Q: The target is DNA primase from Methylophilaceae: MSNLNTLLSRLDKVQRIGNNRYKACCPAHGDRSPSLAIKDDGGRLLLHCFSGCQTIDVLGAIGLDFSDIMPEMAEGNFKKDRKPFYAMDILSIIKFETTLVFIYASDMAKGLILSSPDRDRLLLASSRINHAYEVVKNGI
The starting design is a 65-residue minibinder: SNEFKKIILMTFLIAASITGILLLISSGDKKKAKKYYKKFKKAMKKNSIEELEKLNKEIQKELKS

Predicted complex (target, then binder):
């Protein structure tokens, strides 16, 4: 089963809107109208939520990760191409998570002890940063 | 693009290592945090993805224990 079929089977209100182009409801937010754009670009799936959801959160909402939207490793070998959606998603993770880490680091330098929810958020940032590293290492 | 990929990998490894060290500090493991900060500085001087990967794996293992 191709990555495209796997992805589309987990989304609601899938509509083909062009050659290798689809839209569907974004599973990461509660919108009932199709707001997620999907493009199959040479075996790499490009996702964009017009409401601004990050691709890592969209995939997580349906039990997938970035490896599920990368070209399959088959005969003919995976060709390395940079995709705008992946680059913007990676940059967004860098922006949001490193900003949060900086804020917590600044607070701790002033002597503040992180609350349990703040520590949990920092753990989530760690997880997201490490996951993004693996995505870049294995596929971009 | 190969150099661009290396820059991005280094950026994520640096961020992951710093985050892990902050988590050790927040859990009260200041001695361990100081140990890994010293290792982090050495890895940065070497400018080595491999050294930062090794360090990050050590830190993540420590956070699970």
How does it sit?

A: Every structure and outcome here is a model's prediction, with nothing measured experimentally. Residues numbered up to 65 below are the binder's, and higher numbers are the target's.

The binder's first helix lies along a largely nonpolar, helical surface. At one end, K5 hydrogen-bonds to the backbone of K137 and I140. In the middle, F12 nestles among I90, I94, I129, A132 and Y133. Farther along, L22 and L23 cover A105, M108, L122 and L123. The third helix adds polar contacts through E53 and N56.

Q: With that as the baseline, what does F12Y do?

A: It ranks lower. The model cannot place this variant reliably, but the added hydroxyl plausibly suits the phenylalanine's greasy pocket poorly.

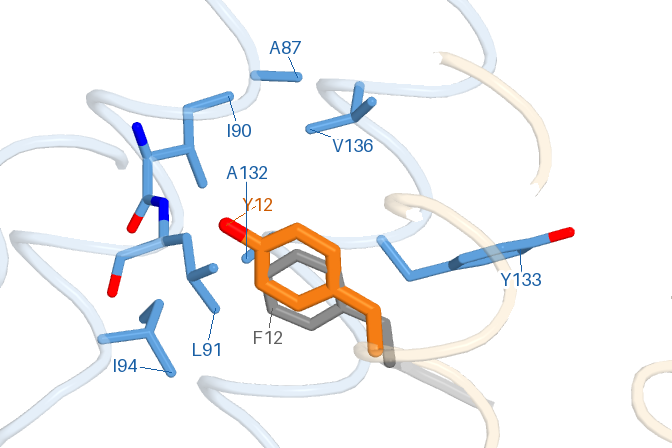
F12Y near I90, I94 and Y133, with the old side chain gray, the new one orange and target residues blue. Dashes in these pictures mark polar contacts in a single prediction; the text goes by what most predictions agree on, which may be fewer bonds.

Q: What about F12W with S26D?

A: The calculation strongly disfavors the pair and settles on no dependable arrangement. Tryptophan may crowd the central pocket, while aspartate replaces a serine that touches M108 and hydrogen-bonds to R119.

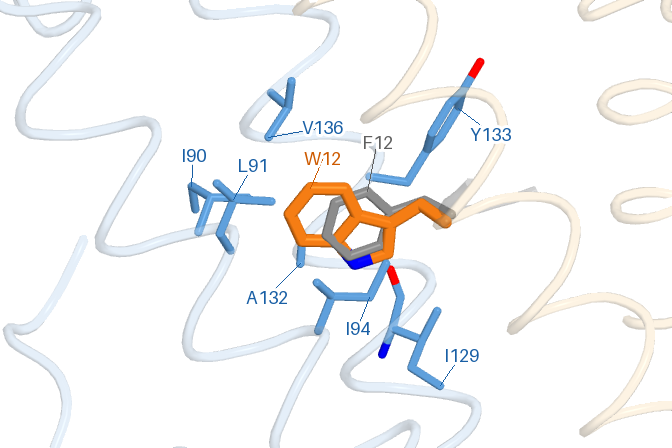
F12W among target residues I94, I129 and Y133.

Q: And F12W with S26Q?

A: This ranks far lower too, again without a trustworthy structure. The shared tryptophan is the natural suspect, though it never appears alone.

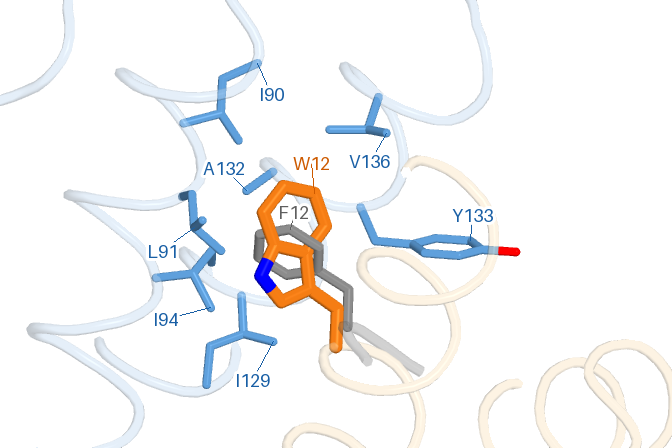
F12W beside target residues I90, A132 and V136.

Q: How does F12I fare?

A: It ranks higher and becomes the baseline. Isoleucine keeps I94, I129 and Y133, loosens its hold on I90 and A132, and reaches V136. A compact, branched side chain seems to fit here better than a ring.

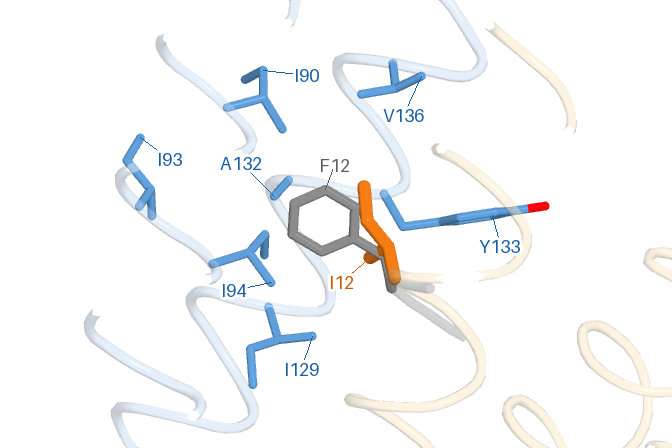
F12I with target residues I94, I129, Y133 and V136.

Q: What happens with K5R, A16V and S26H together?

A: By the model, that variant is much less likely to bind, and its placement is uncertain. K5 and S26 both make hydrogen bonds in the baseline, while A16 grazes I129 and N130, so any of the larger replacements could interfere.

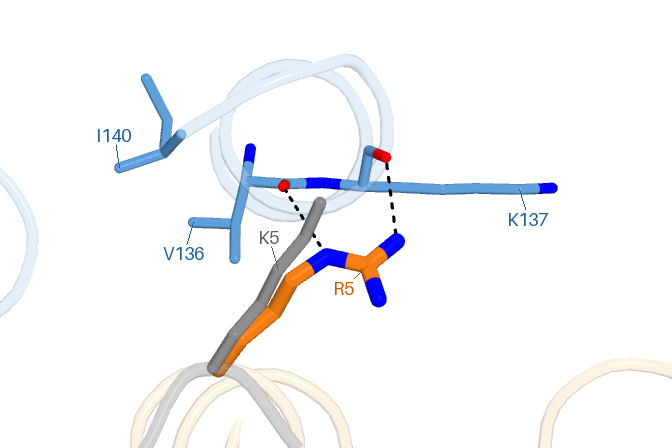
K5R near target residues V136, K137 and I140.

Q: And L9Y with L22Y?

A: They are heavily disfavored. L9 normally rests against Y133, V136 and K137, and L22 against A105, M108 and L122. Tyrosines may be too bulky or polar, but there is no reliable structure to confirm it.

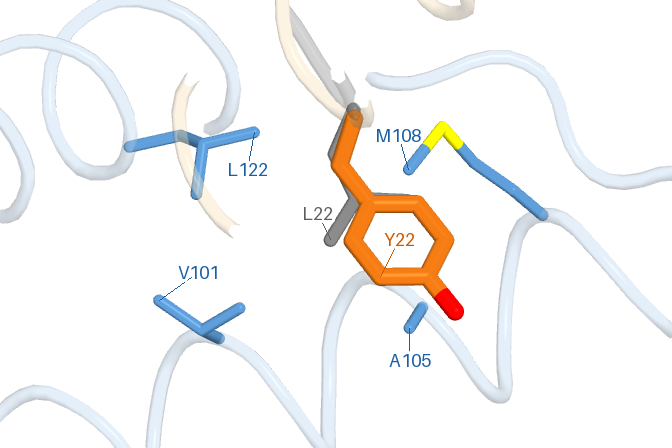
L22Y near target residues A105, M108 and L122.

Q: What does E53Y do?

A: The variant ranks lower. Tyrosine still touches Y133 and finds a hydrogen bond to E134, but gives up glutamate's hydrogen bond to Y133 and salt bridge with K137. The negative charge appears useful beside that lysine.

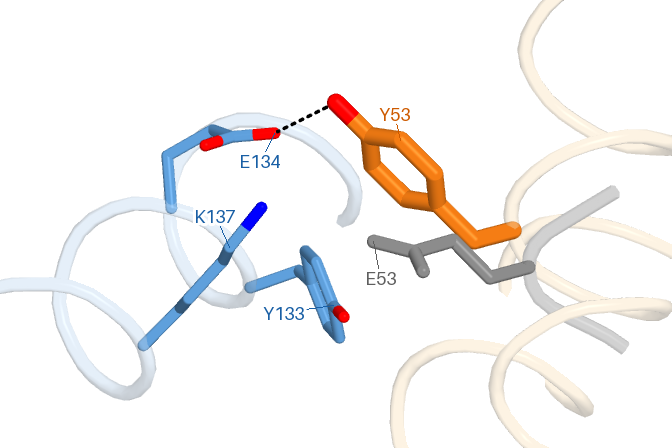
E53Y with target residues Y133, E134 and K137.

Q: How about L9M with S27A?

A: The calculation favors them, and both enter the baseline. Methionine meets Y133, V136 and K137 just as leucine does, and position 27 still only brushes R119. The contacts leave the gain unexplained, though methionine's flexibility or alanine's preference for helices could contribute.

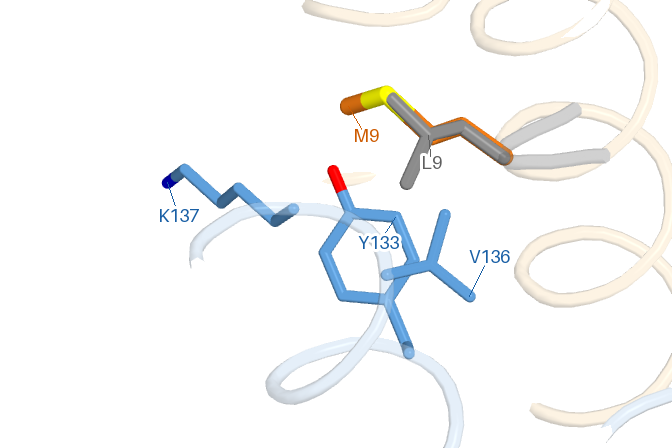
L9M against target residues Y133, V136 and K137.

Q: And I14A?

A: It ranks about the same, so I14 stays. Neither side chain engages the target consistently, which probably explains the tolerance, although I12 slips away from I94.

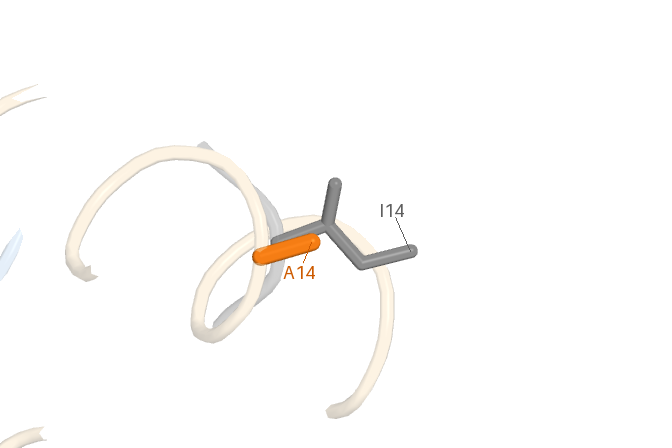
I14A, with no target residue near enough to draw.

Q: What comes of I8L with D29K?

A: The ranking is essentially unchanged, and neither is kept. Leucine adds A87 and L91 to the existing V136 contact, while loop position 29 stays clear of the interface. Extra contacts alone do not guarantee a gain.

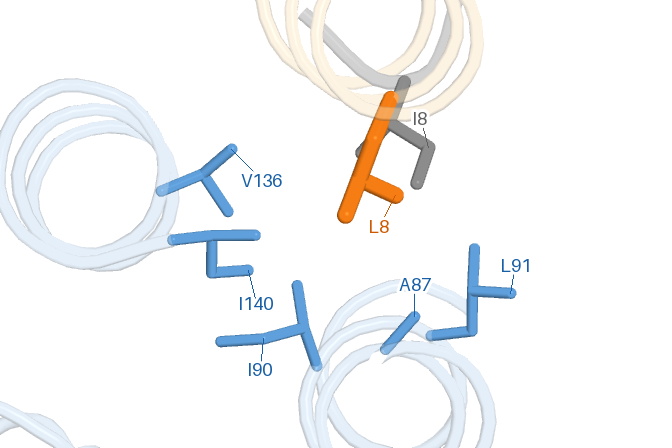
I8L near target residues A87, L91 and V136.

Q: What about I12V with N56L?

A: That pair ranks far lower. The shorter valine no longer reaches A132 or V136, and leucine cannot make asparagine's hydrogen bond to N130, although Q60 picks one up. I25 also leaves M108, and L23 leaves R119. An underfilled pocket or the lost polar partner could be responsible.

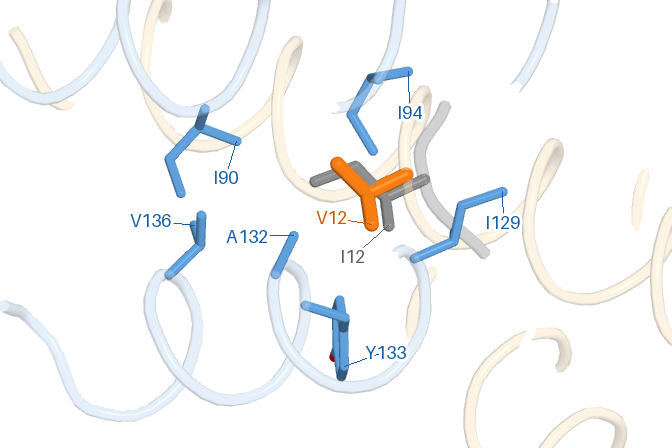
I12V among target residues I94, I129, A132 and V136.

Q: And L22A with L23P?

A: Binding becomes much less likely, by the model. Alanine keeps L122 but loses A105 and M108. Proline stays against L122 and L123 but loses R119, and it tends to distort helices. Elsewhere, I12 parts from I129 and N56 loses its hydrogen bond, suggesting a wider shift.

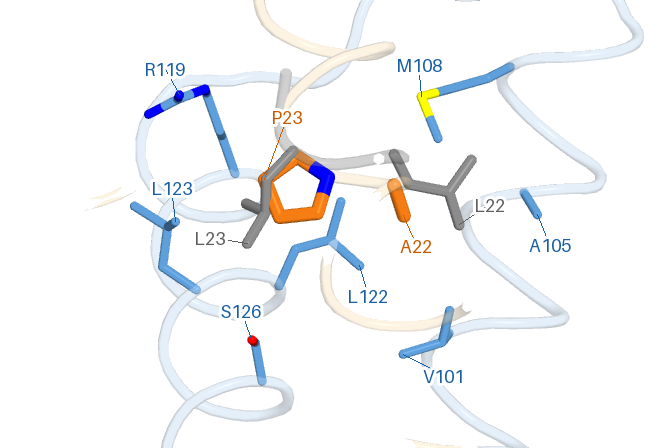
L22A and L23P near target residues A105, M108, L122 and L123.

Q: How do I8L, T11I and I49L fare together?

A: They rank higher, and all three join the baseline. L8 spreads from V136 onto I90 and L91. Position 11 has no lasting target contact before or after, and position 49 loses its faint touch on Y133. Broader nonpolar coverage may help, but I8L with D29K is neutral, so leucine cannot take sole credit.

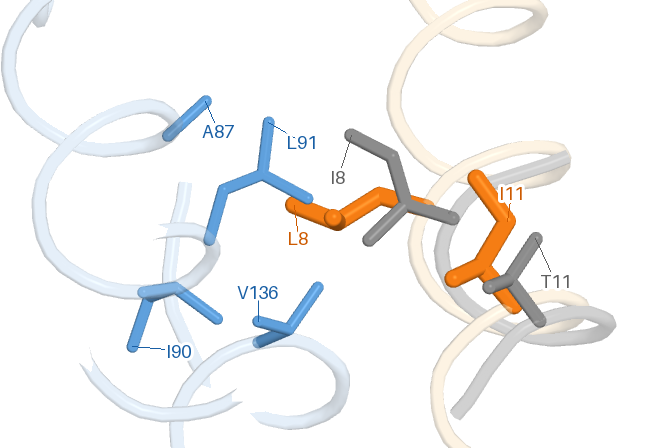
I8L and T11I with target residues I90, L91 and V136.

Q: What do K5E and Q60Y do?

A: The calculation disfavors them. Glutamate abandons lysine's contacts with V136, K137 and I140, including the hydrogen bond to K137's backbone. Position 60 touches N130 either way, so K5E looks the likelier cause.

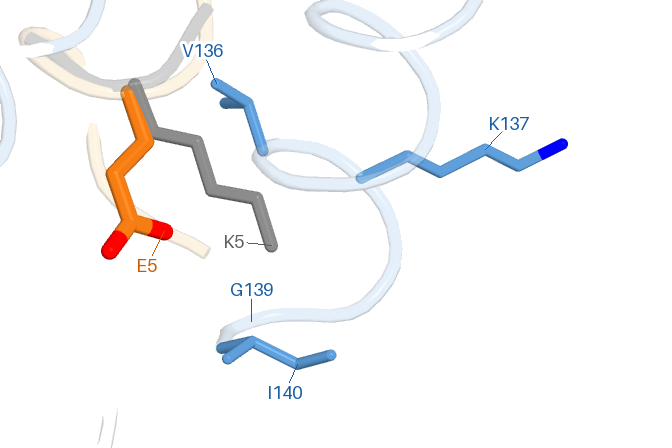
K5E beside target residues V136, K137 and I140.

Q: And L8I, M9L and S17I?

A: This variant ranks roughly level, leaving the baseline in place. I8 keeps L91 but trades I90 and V136 for A87, L9 retains methionine's partners, and position 17 remains off the interface. Similar nonpolar residues seem tolerated at 8 and 9.

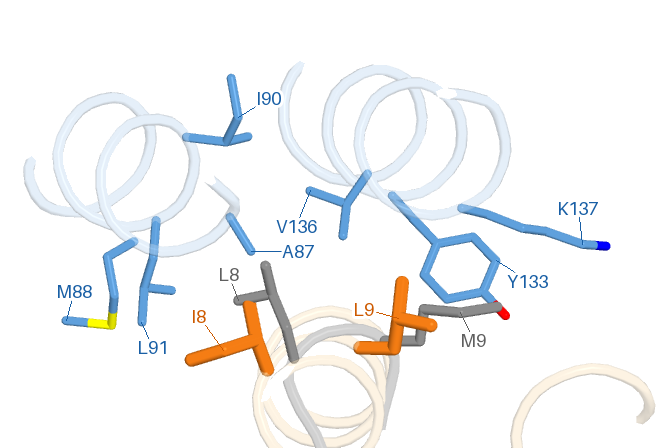
L8I and M9L near target residues A87, L91, Y133 and V136.

Q: What about A15L, L23E and Q60A?

A: Together they are strongly disfavored. L15 presses closer to T98, A60 loses N130, and E23 remains against L122 and L123. Holding a charge against those leucines is probably costly, though that change is not isolated.

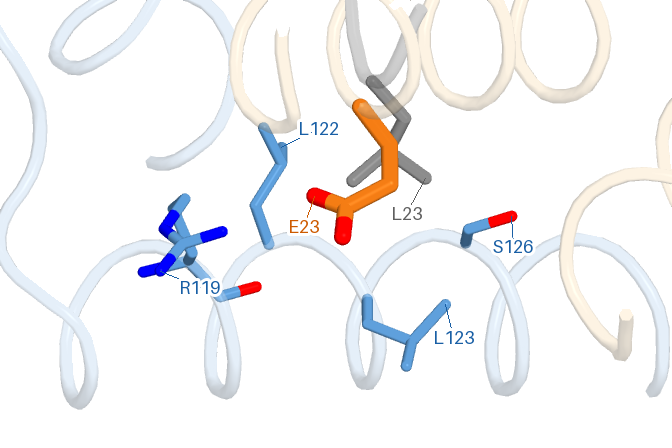
L23E with target residues R119, L122 and L123.

Q: How do K5Y, L13R and A27G turn out?

A: They rank much lower. Y5 retains only I140. R13 stays on Y133 and hydrogen-bonds to N130, but N56 and Q60 both lose that residue. Glycine still skims R119 and may weaken the helix. Each change could share the blame.

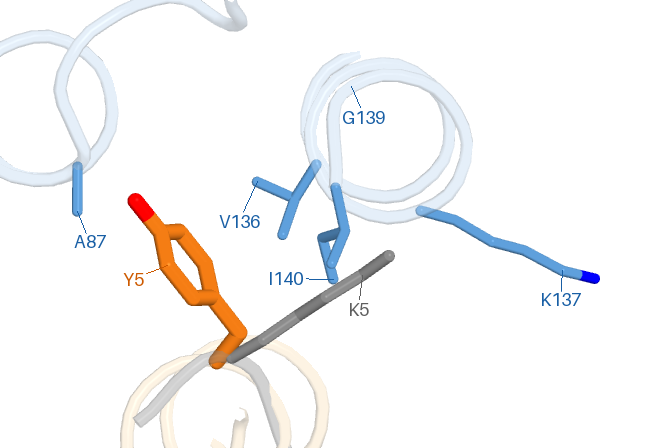
K5Y near target residues V136, K137 and I140.

Q: And L23F?

A: By the model, it is about as likely to bind, so L23 stays. The ring keeps L122 and L123 and adds R119, suggesting room for a larger nonpolar group without a clear benefit.

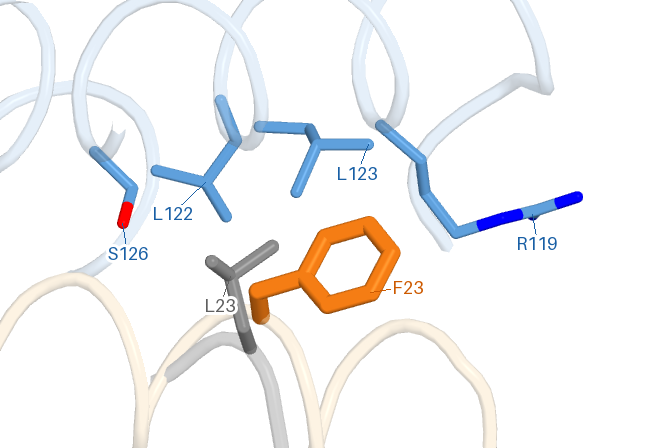
L23F against target residues R119, L122 and L123.

Q: What does L8K do?

A: It ranks far lower. Lysine loses I90 and L91 and scarcely reaches V136, while F4 comes off A87 and M9 off V136. As a lone change, it is good evidence that this nonpolar patch accepts a charged side chain poorly.

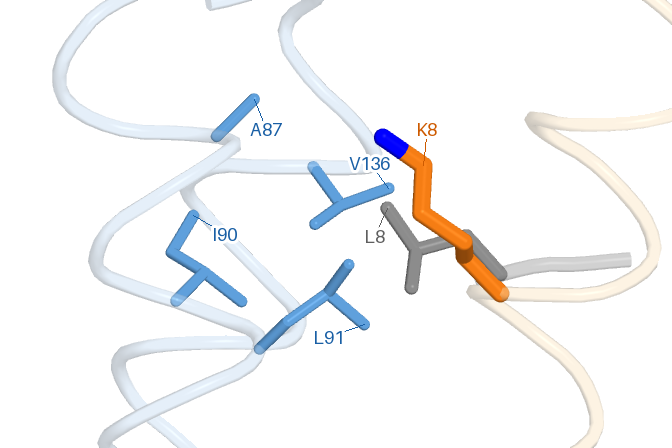
L8K near target residues I90, L91 and V136.

Q: Which design comes out best overall?

A: The one carrying I8L, L9M, T11I, F12I, S27A and I49L: SNEFKKILMMIILIAASITGILLLISAGDKKKAKKYYKKFKKAMKKNSLEELEKLNKEIQKELKS
It ranks far higher than the start, and the model is confident in its interface.

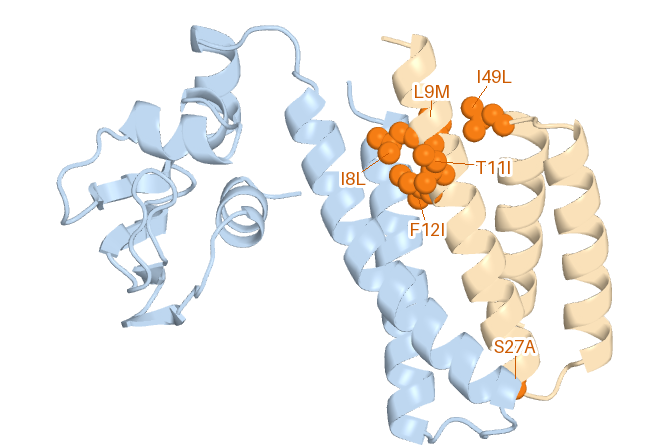
The final complex, with the target pale blue, the binder pale orange and the changed side chains as orange spheres.

Q: So what does this target want from a binder?

A: The predictions favor a helix with an aliphatic face. Isoleucine at 12 fits among I94, I129, Y133 and V136, supported by leucine at 8 and methionine at 9, or similar residues. L13 rests on Y133, T19 on V101 and S126, and L22 on A105 and M108. Position 23 takes leucine or phenylalanine against L122 and L123.

Around that face, they favor keeping the polar partners: K5 with the backbone of K137, S26 with R119, E53 with Y133 and K137, and N56 with N130.

Single changes argue against lysine at 8 and tyrosine at 12 or 53. Combined changes caution, less conclusively, against tryptophan or valine at 12, alanine or tyrosine at 22, proline or glutamate at 23, and replacing K5.